Biochemist: The target is an antitoxin SocA-like Panacea domain-containing protein from Alphaproteobacteria, possibly just one domain of it: MTPRQELVLAALSAGQSNSELSPVQAQKLFFLIDKNVALALGGQQFNFEPYDYGPFDSAVYSDLDWLSVPQEGSVEIVRSGRYRTYRLTQRGLQLGQQRLDQLDPETRSYFGRAKDWVKSLSFQDLVRSIYQAYPETRANSIFRG

The starting design is a 63-residue minibinder: MENVENFSEDDLFQALATYLQEMKYKGPTEETRERAERAMRILEERGYLSKEEKKELDRLLKQ

Structure prediction before any mutation:
Amino acid sequence: MTPRQELVLAALSAGQSNSELSPVQAQKLFFLIDKNVALALGGQQFNFEPYDYGPFDSAVYSDLDWLSVPQEGSVEIVRSGRYRTYRLTQRGLQLGQQRLDQLDPETRSYFGRAKDWVKSLSFQDLVRSIYQAYPETRANSIFRG
Amino acid sequence: MENVENFSEDDLFQALATYLQEMKYKGPTEETRERAERAMRILEERGYLSKEEKKELDRLLKQ
Repeated sequence: MTPRQELVLAALSAGQSNSELSPVQAQKLFFLIDKNVALALGGQQFNFEPYDYGPFDSAVYSDLDWLSVPQEGSVEIVRSGRYRTYRLTQRGLQLGQQRLDQLDPETRSYFGRAKDWVKSLSFQDLVRSIYQAYPETRANSIFRG
Repeated sequence: MENVENFSEDDLFQALATYLQEMKYKGPTEETRERAERAMRILEERGYLSKEEKKELDRLLKQ
């Protein structure tokens, strides 16, 4: 497990909400972490680029996929007959909370607030909010809302 | 069993965005393209796509 993958578990374990994220919620969560607390983490973790519905880095998906392999057993991919979602296993929750406890209080609080925030919005409101706060991410958008 | 036709407008857009990202992440497959086209068709039939959005989606799905 890489240091970045430990931070992925930490972010999913944070806040008051459950650990289940849609793929778009995961992308926006890690985009926000990179934009707001990268210095506290030793630098930017991902390389987001503007895509059809905002910032995207496929490395977010490759980390979550790697964490979901049986030998890692930290992430479960849930397939509900819509799009997939990611959630922490009990092991993933324990590892994520251990890593979260190592963050300084302000960074840990941000992880919780950002994660709860991305889960609180509809897809369209999440995309709108990201474009409002980070207009450069709209450069390749097809979303008109 | 997956039934895209029962999804809300917001869920259909999220599904469509997810399929487009999968095509970028793992490359296009016939299954992923068909799922994206189905979601787009439902959104269009329900009046949730502008002409501009449909044109861009058509372009992206043919890549």

How does it sit?

Structural biologist: Every structure and binding outcome here is a model's prediction, with nothing measured experimentally. The binder's first helix runs from the target's Phe123 and Tyr83 to its Phe56 and Tyr61, while the third helix lies against the target's Ile142 and Arg144. This design is our initial template, the running best against which each mutant is compared.

Biochemist: Take Q21R with E22Y. Binder Gln21 touches target Phe56 and hydrogen-bonds to Tyr61, while binder Glu22 forms a salt bridge with target Arg84.

Structural biologist: The predicted effect is strongly negative, and the model finds no reliable placement. Trading an acid for tyrosine and adding a positive charge near target Arg84 may both hurt.

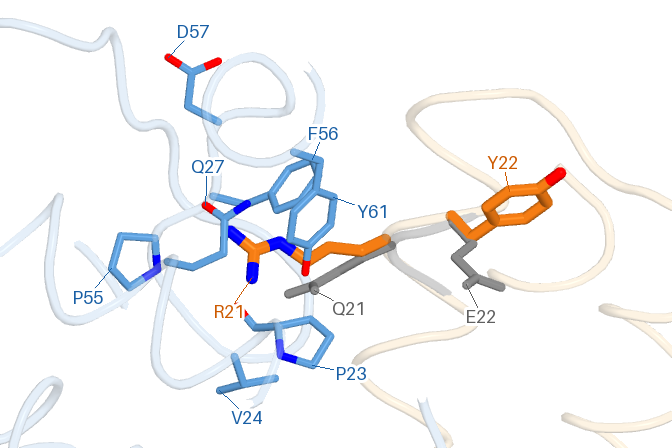
Q21R and E22Y overlaid on the template's pose near target Phe56 and Tyr61, with old side chains gray, new ones orange and target residues blue. These views use one predicted model apiece and draw its polar contacts as dashes; the text counts only contacts that most of the models share.

Biochemist: What about A15L and Q21M? Binder Ala15 only grazes target Tyr83.

Structural biologist: This mutant scores far below the template, with an uncertain pose. Methionine resembles glutamine in size but lacks its amide, so losing the bond to target Tyr61 is one possible cause.

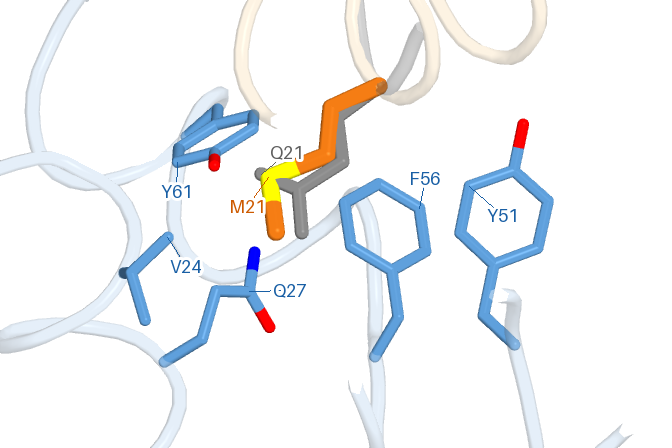
Q21M beside target Tyr51, Phe56 and Tyr61.

Biochemist: Consider F7L, K24V and E52Q. The old residues meet target Arg82, Tyr51 and, faintly, Arg144, respectively.

Structural biologist: The mutant is much less likely to bind, by the model, which cannot place it. Leucine and valine may lack the reach of the originals, though no replacement is isolated.

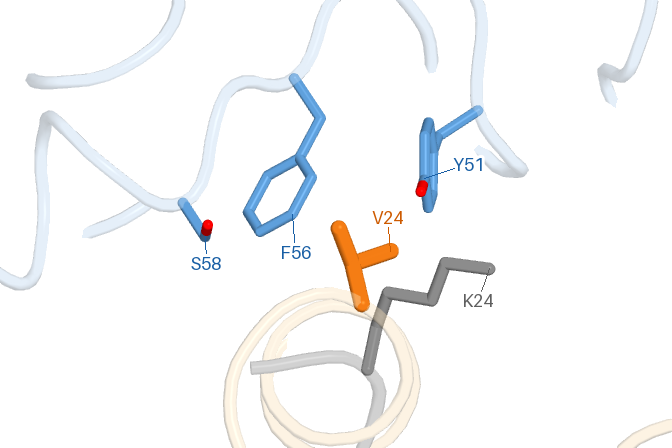
K24V overlaid on the template's pose near target Tyr51 and Phe56.

Biochemist: And E9Q with Q21F? Binder Glu9 just brushes target Gln124, and Gln21 sits against target Phe56 and Tyr61.

Structural biologist: It underperforms badly in silico, without a dependable pose. Arginine, methionine and phenylalanine at 21 all accompany large losses, suggesting that glutamine's size and amide suit this site, although each comes with another replacement.

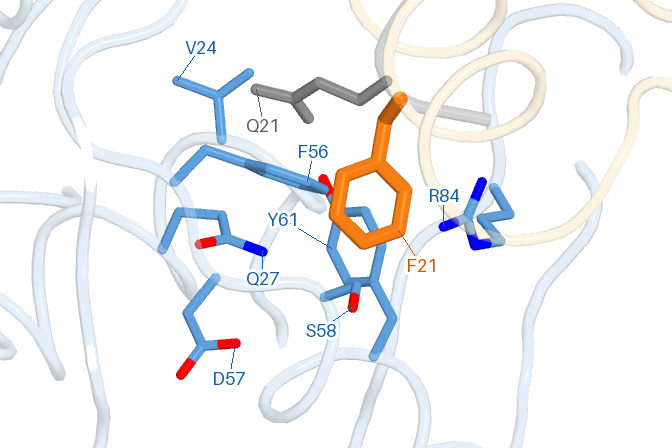
Q21F overlaid on the template's pose near target Phe56 and Tyr61.

Biochemist: How about Q14I and A15F? Binder Gln14 hydrogen-bonds to target Ser22 and Tyr83 and touches Phe123; Ala15 skims that same tyrosine.

Structural biologist: The modelled interaction gets stronger, and this becomes the template. Ile14 keeps both aromatic contacts without the hydrogen bonds, while Phe15 grazes target Arg82 and Tyr83. Binder Asp11 gains contact with target Tyr83, and Leu20 and Lys24 reach target Asp52, though Thr18 leaves Tyr83 and Asp10 loses its bond to target Gln124. A nonpolar side chain plausibly suits those rings, but the replacements share the credit.

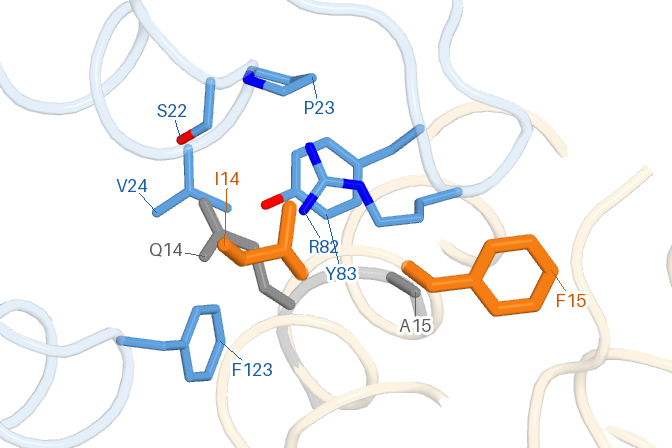
Q14I and A15F beside target Arg82, Tyr83 and Phe123.

Biochemist: Then F7V and I14V, where the binder meets target Arg82 and those two rings?

Structural biologist: The predicted effect is heavily negative, leaving the pose unresolved. Both side chains shrink, probably covering less of the target.

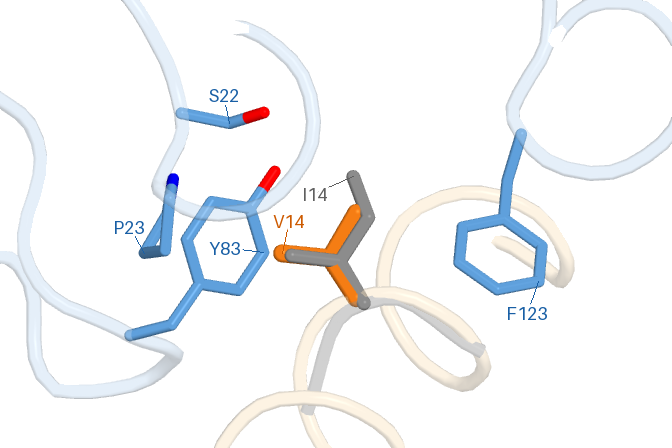
I14V overlaid on the template's pose near target Tyr83 and Phe123.

Biochemist: Take D10W, F13N and E52W. Binder Asp10 touches target Ser122 and bonds to the backbone of Phe123. Binder Phe13 rests against target Phe123 and Gln124, and Glu52 now pairs with target Arg144.

Structural biologist: That scores far below the template, with no trustworthy placement. It removes a backbone hydrogen bond, an aromatic contact and a salt bridge, any of which could matter.

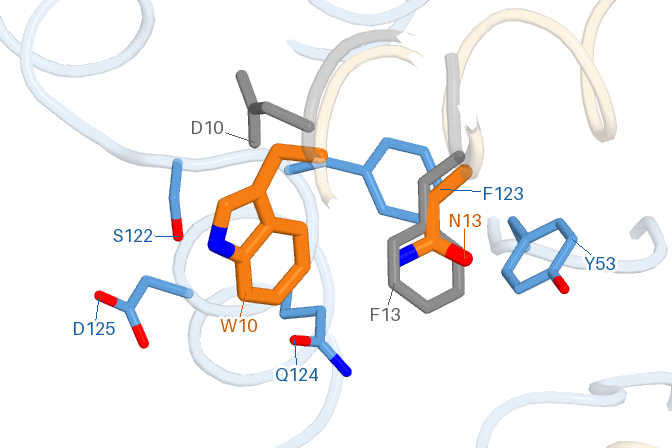
D10W and F13N overlaid on the template's pose near target Phe123 and Gln124.

Biochemist: What of E2D, D10T and L20I? The originals contact target Arg82, the Ser122–Phe123 pair and Asp52, respectively.

Structural biologist: Binding is much less likely, by the model, and the pose is unclear. Threonine may be a poor substitute for aspartate's carboxylate, and both it and isoleucine branch close to the backbone, which helices tend to disfavor.

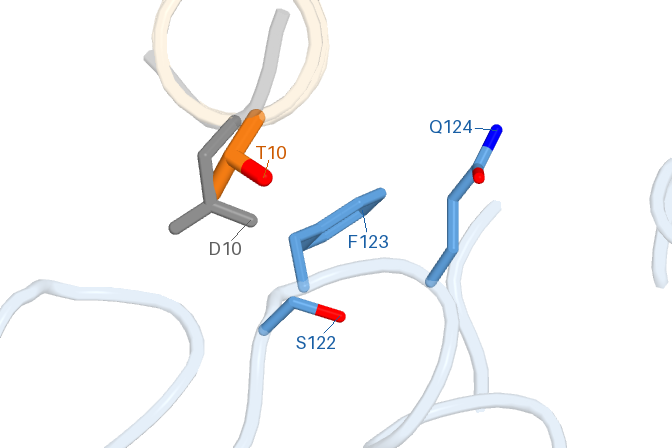
D10T beside target Ser122, Phe123 and Gln124.

Biochemist: And F7W with L16M? Binder Phe7 lies against target Arg82, while Leu16 has no consistent partner.

Structural biologist: The mutant scores about level with the template, which stays. Trp7 keeps the arginine contact, and Met16 brushes target Tyr53. Either ring can presumably accommodate that positive side chain.

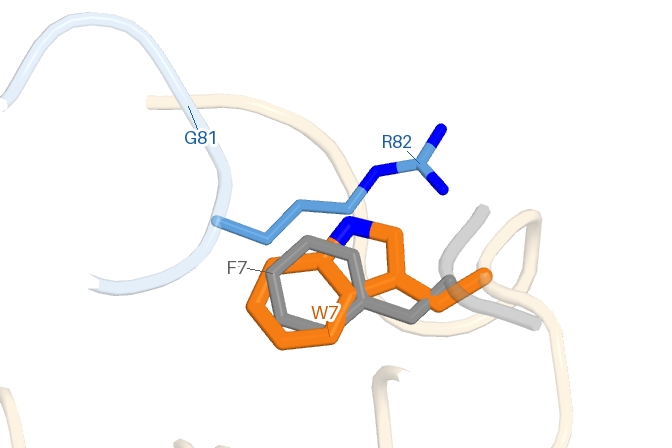
F7W beside target Gly81 and Arg82.

Biochemist: Consider K24L and E53D. Binder Lys24 touches target Tyr51 and pairs with Asp52. Binder Glu53 lies along target Ile142, Phe143 and Arg144, bonding to the arginine's backbone.

Structural biologist: The modelled interaction gets far weaker, with no settled arrangement. Leucine cannot form the salt bridge, and aspartate may be too short for the backbone bond.

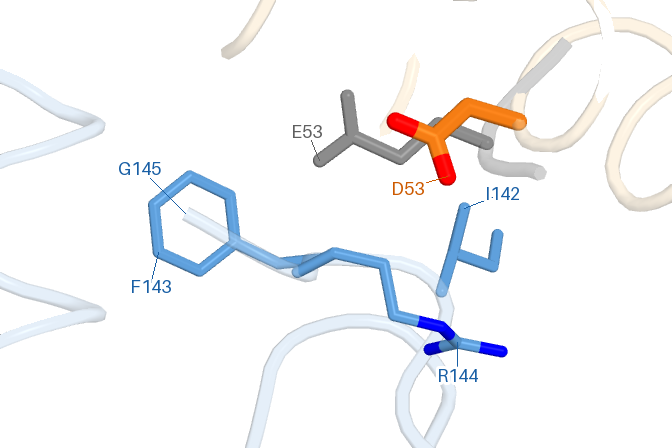
E53D overlaid on the template's pose near target Ile142, Phe143 and Arg144.

Biochemist: What happens with D10K and E22D, at the acids meeting target Phe123 and Arg84?

Structural biologist: It underperforms sharply in silico and cannot be placed reliably. Lysine cannot accept a backbone hydrogen bond, so a need for aspartate would fit every replacement at 10. The shorter acid at 22 might also contribute.

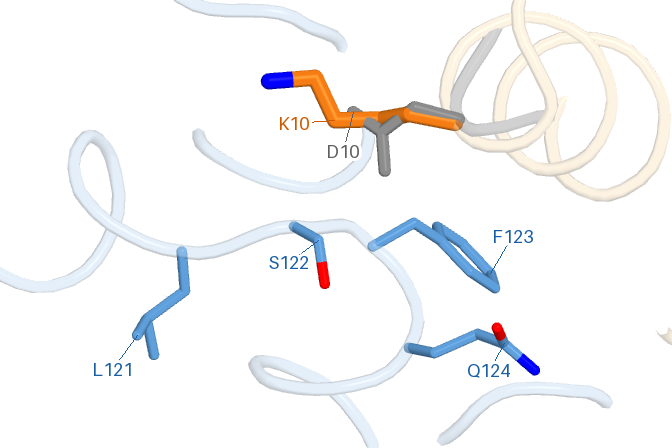
D10K overlaid on the template's pose near target Ser122 and Phe123.

Biochemist: Now I14Q, K24I and Y48E. Binder Ile14 touches target Tyr83 and Phe123, Lys24 meets target Tyr51 and Asp52, and Tyr48 grazes target Gln124.

Structural biologist: The predicted effect is strongly negative, with the pose in doubt. The starting design accommodates Gln14, so that reversal seems an incomplete explanation. Isoleucine at 24, like valine and leucine, lacks lysine's reach and charge.

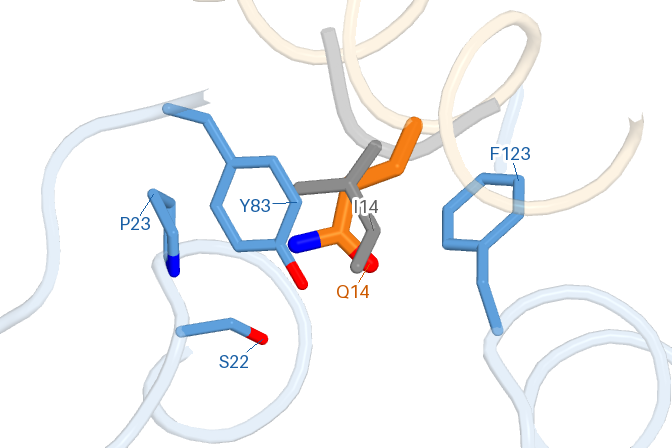
I14Q beside target Ser22, Tyr83 and Phe123.

Biochemist: How do F13M and A39L fare? Binder Phe13 contacts target Phe123 and Gln124; Ala39, in the second helix, has no regular partner.

Structural biologist: They score far below the template, without a credible pose. Methionine may not reproduce the ring's flat surface, or leucine may disturb the binder's fold.

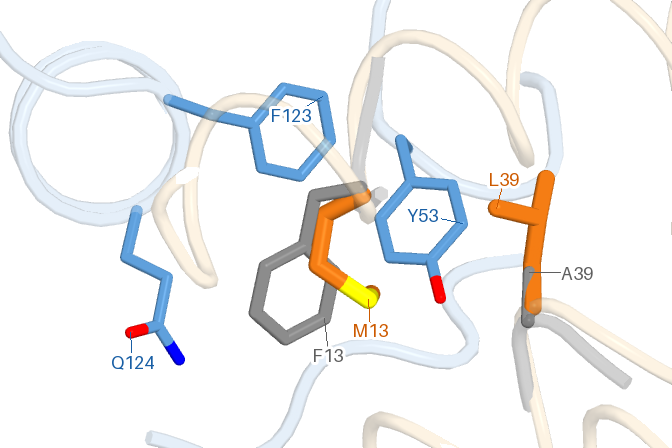
F13M and A39L overlaid on the template's pose, with target Tyr53, Phe123 and Gln124.

Biochemist: Suppose F13M comes with E53D, at the residue bonded to target Arg144's backbone.

Structural biologist: This is also far less likely to bind, by the model, and no clear pose emerges. Both replacements recur in large losses, making each suspect without isolating either.

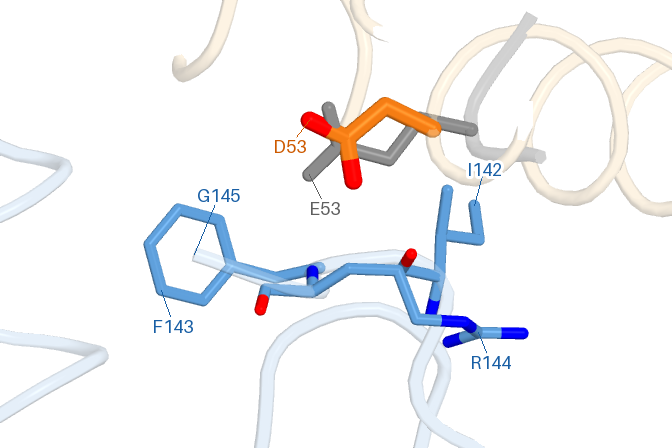
E53D overlaid on the template's pose near target Phe143 and Arg144.

Biochemist: What about L16M and L60R? Binder Leu16 lacks a steady contact, and Leu60 touches target Ile142.

Structural biologist: The mutant outperforms the template in silico and replaces it. Arg60 keeps target Ile142, forms a salt bridge with Asp52 and bonds to the backbone of Asn140. Binder Met16 skims target Tyr53, while Glu56 loosens from Ile142. Arginine's long stem and charged tip seem the likelier cause, since L16M made little difference alongside F7W.

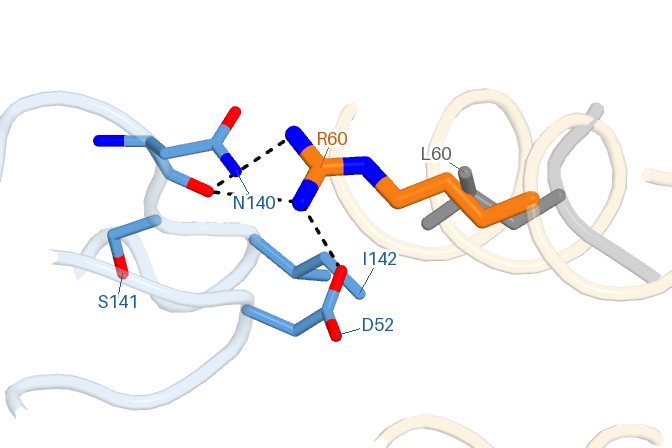
L60R beside target Asp52, Asn140 and Ile142.

Biochemist: Take F7W, A39P and M40R. Binder Phe7 meets target Arg82; the other two make no lasting target contact.

Structural biologist: The predicted effect is positive, and all three carry forward. Trp7 stays against the arginine, while Pro39 and Arg40 remain off the interface. Binder Glu9 gains a hydrogen bond to target Gln124, and Ile14 loses target Phe123. These contacts don't clearly explain the gain.

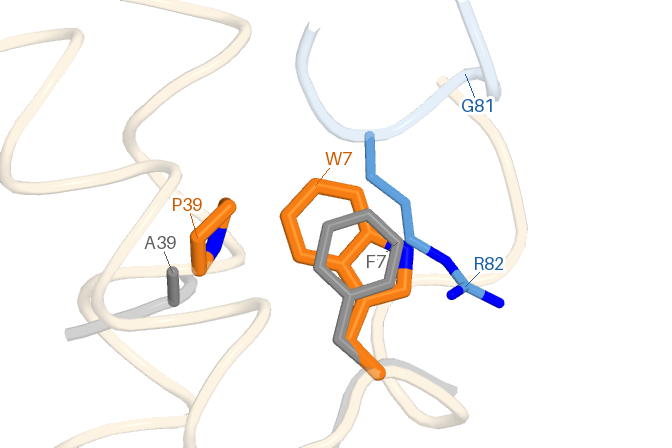
F7W and A39P, with target Gly81 and Arg82.

Biochemist: And F13K with E56Y? Binder Phe13 sits against target Phe123 and Gln124, and Glu56 lightly touches target Ile142 and Arg144.

Structural biologist: The modelled interaction gets much weaker, and the placement is unreliable. Like asparagine and methionine, lysine removes the ring at 13, which may be the common problem.

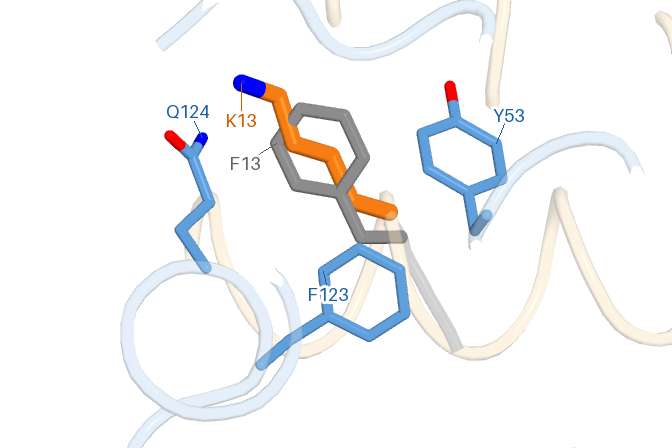
F13K overlaid on the template's pose near target Tyr53, Phe123 and Gln124.

Biochemist: Consider Y25L and R60L. Binder Tyr25 touches target Ser58, and Arg60 engages target Asp52, Asn140 and Ile142.

Structural biologist: It scores far below the template, with no firm pose. Leucine forfeits arginine's polar bonds, but earlier templates accommodate Leu60, so losing Tyr25 may matter too.

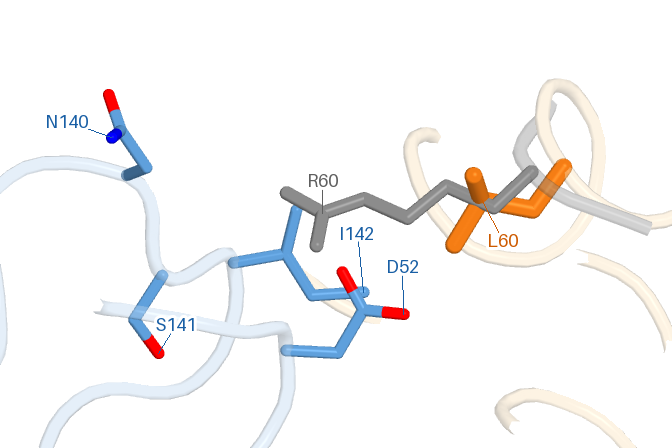
R60L beside target Asp52, Asn140 and Ile142.

Biochemist: Which design comes out best overall?

Structural biologist: The one carrying F7W, Q14I, A15F, L16M, A39P, M40R and L60R: MENVENWSEDDLFIFMATYLQEMKYKGPTEETRERAERPRRILEERGYLSKEEKKELDRRLKQ

It far outperforms the starting design in silico, with a confidently predicted interface.

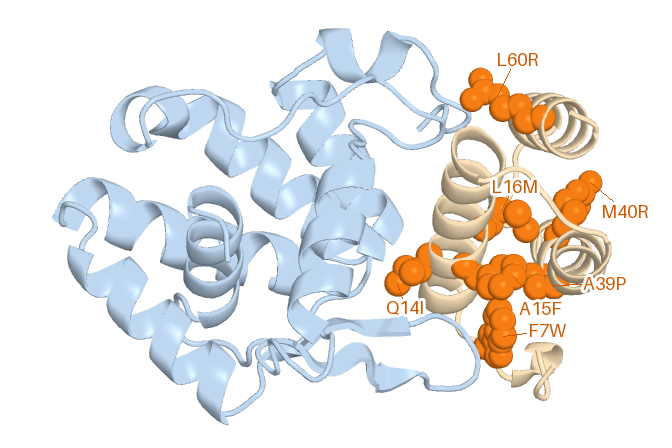
The final complex, with the target pale blue, the binder pale orange and side chains that differ from the start as orange spheres.

Biochemist: So what does this target want from a binder?

Structural biologist: The predictions favor aromatic rings at binder positions 7 and 13, against target Arg82 and Phe123, with nonpolar Ile14 beside target Tyr83 and Phe15 nearby. They favor Gln21 bonding to target Tyr61, Tyr25 beside Ser58, and Asp10 and Glu53 bonding to the target backbone. Charges should be complementary: binder Asp11 and Glu22 for target Arg82 and Arg84, and binder Lys24 and Arg60 for target Asp52.

Since replacements always come in groups, these preferences are inferences. Still, the predictions argue against removing those rings, shortening Ile14 or Glu53, replacing Asp10 or Gln21, or putting a short nonpolar side chain at 24.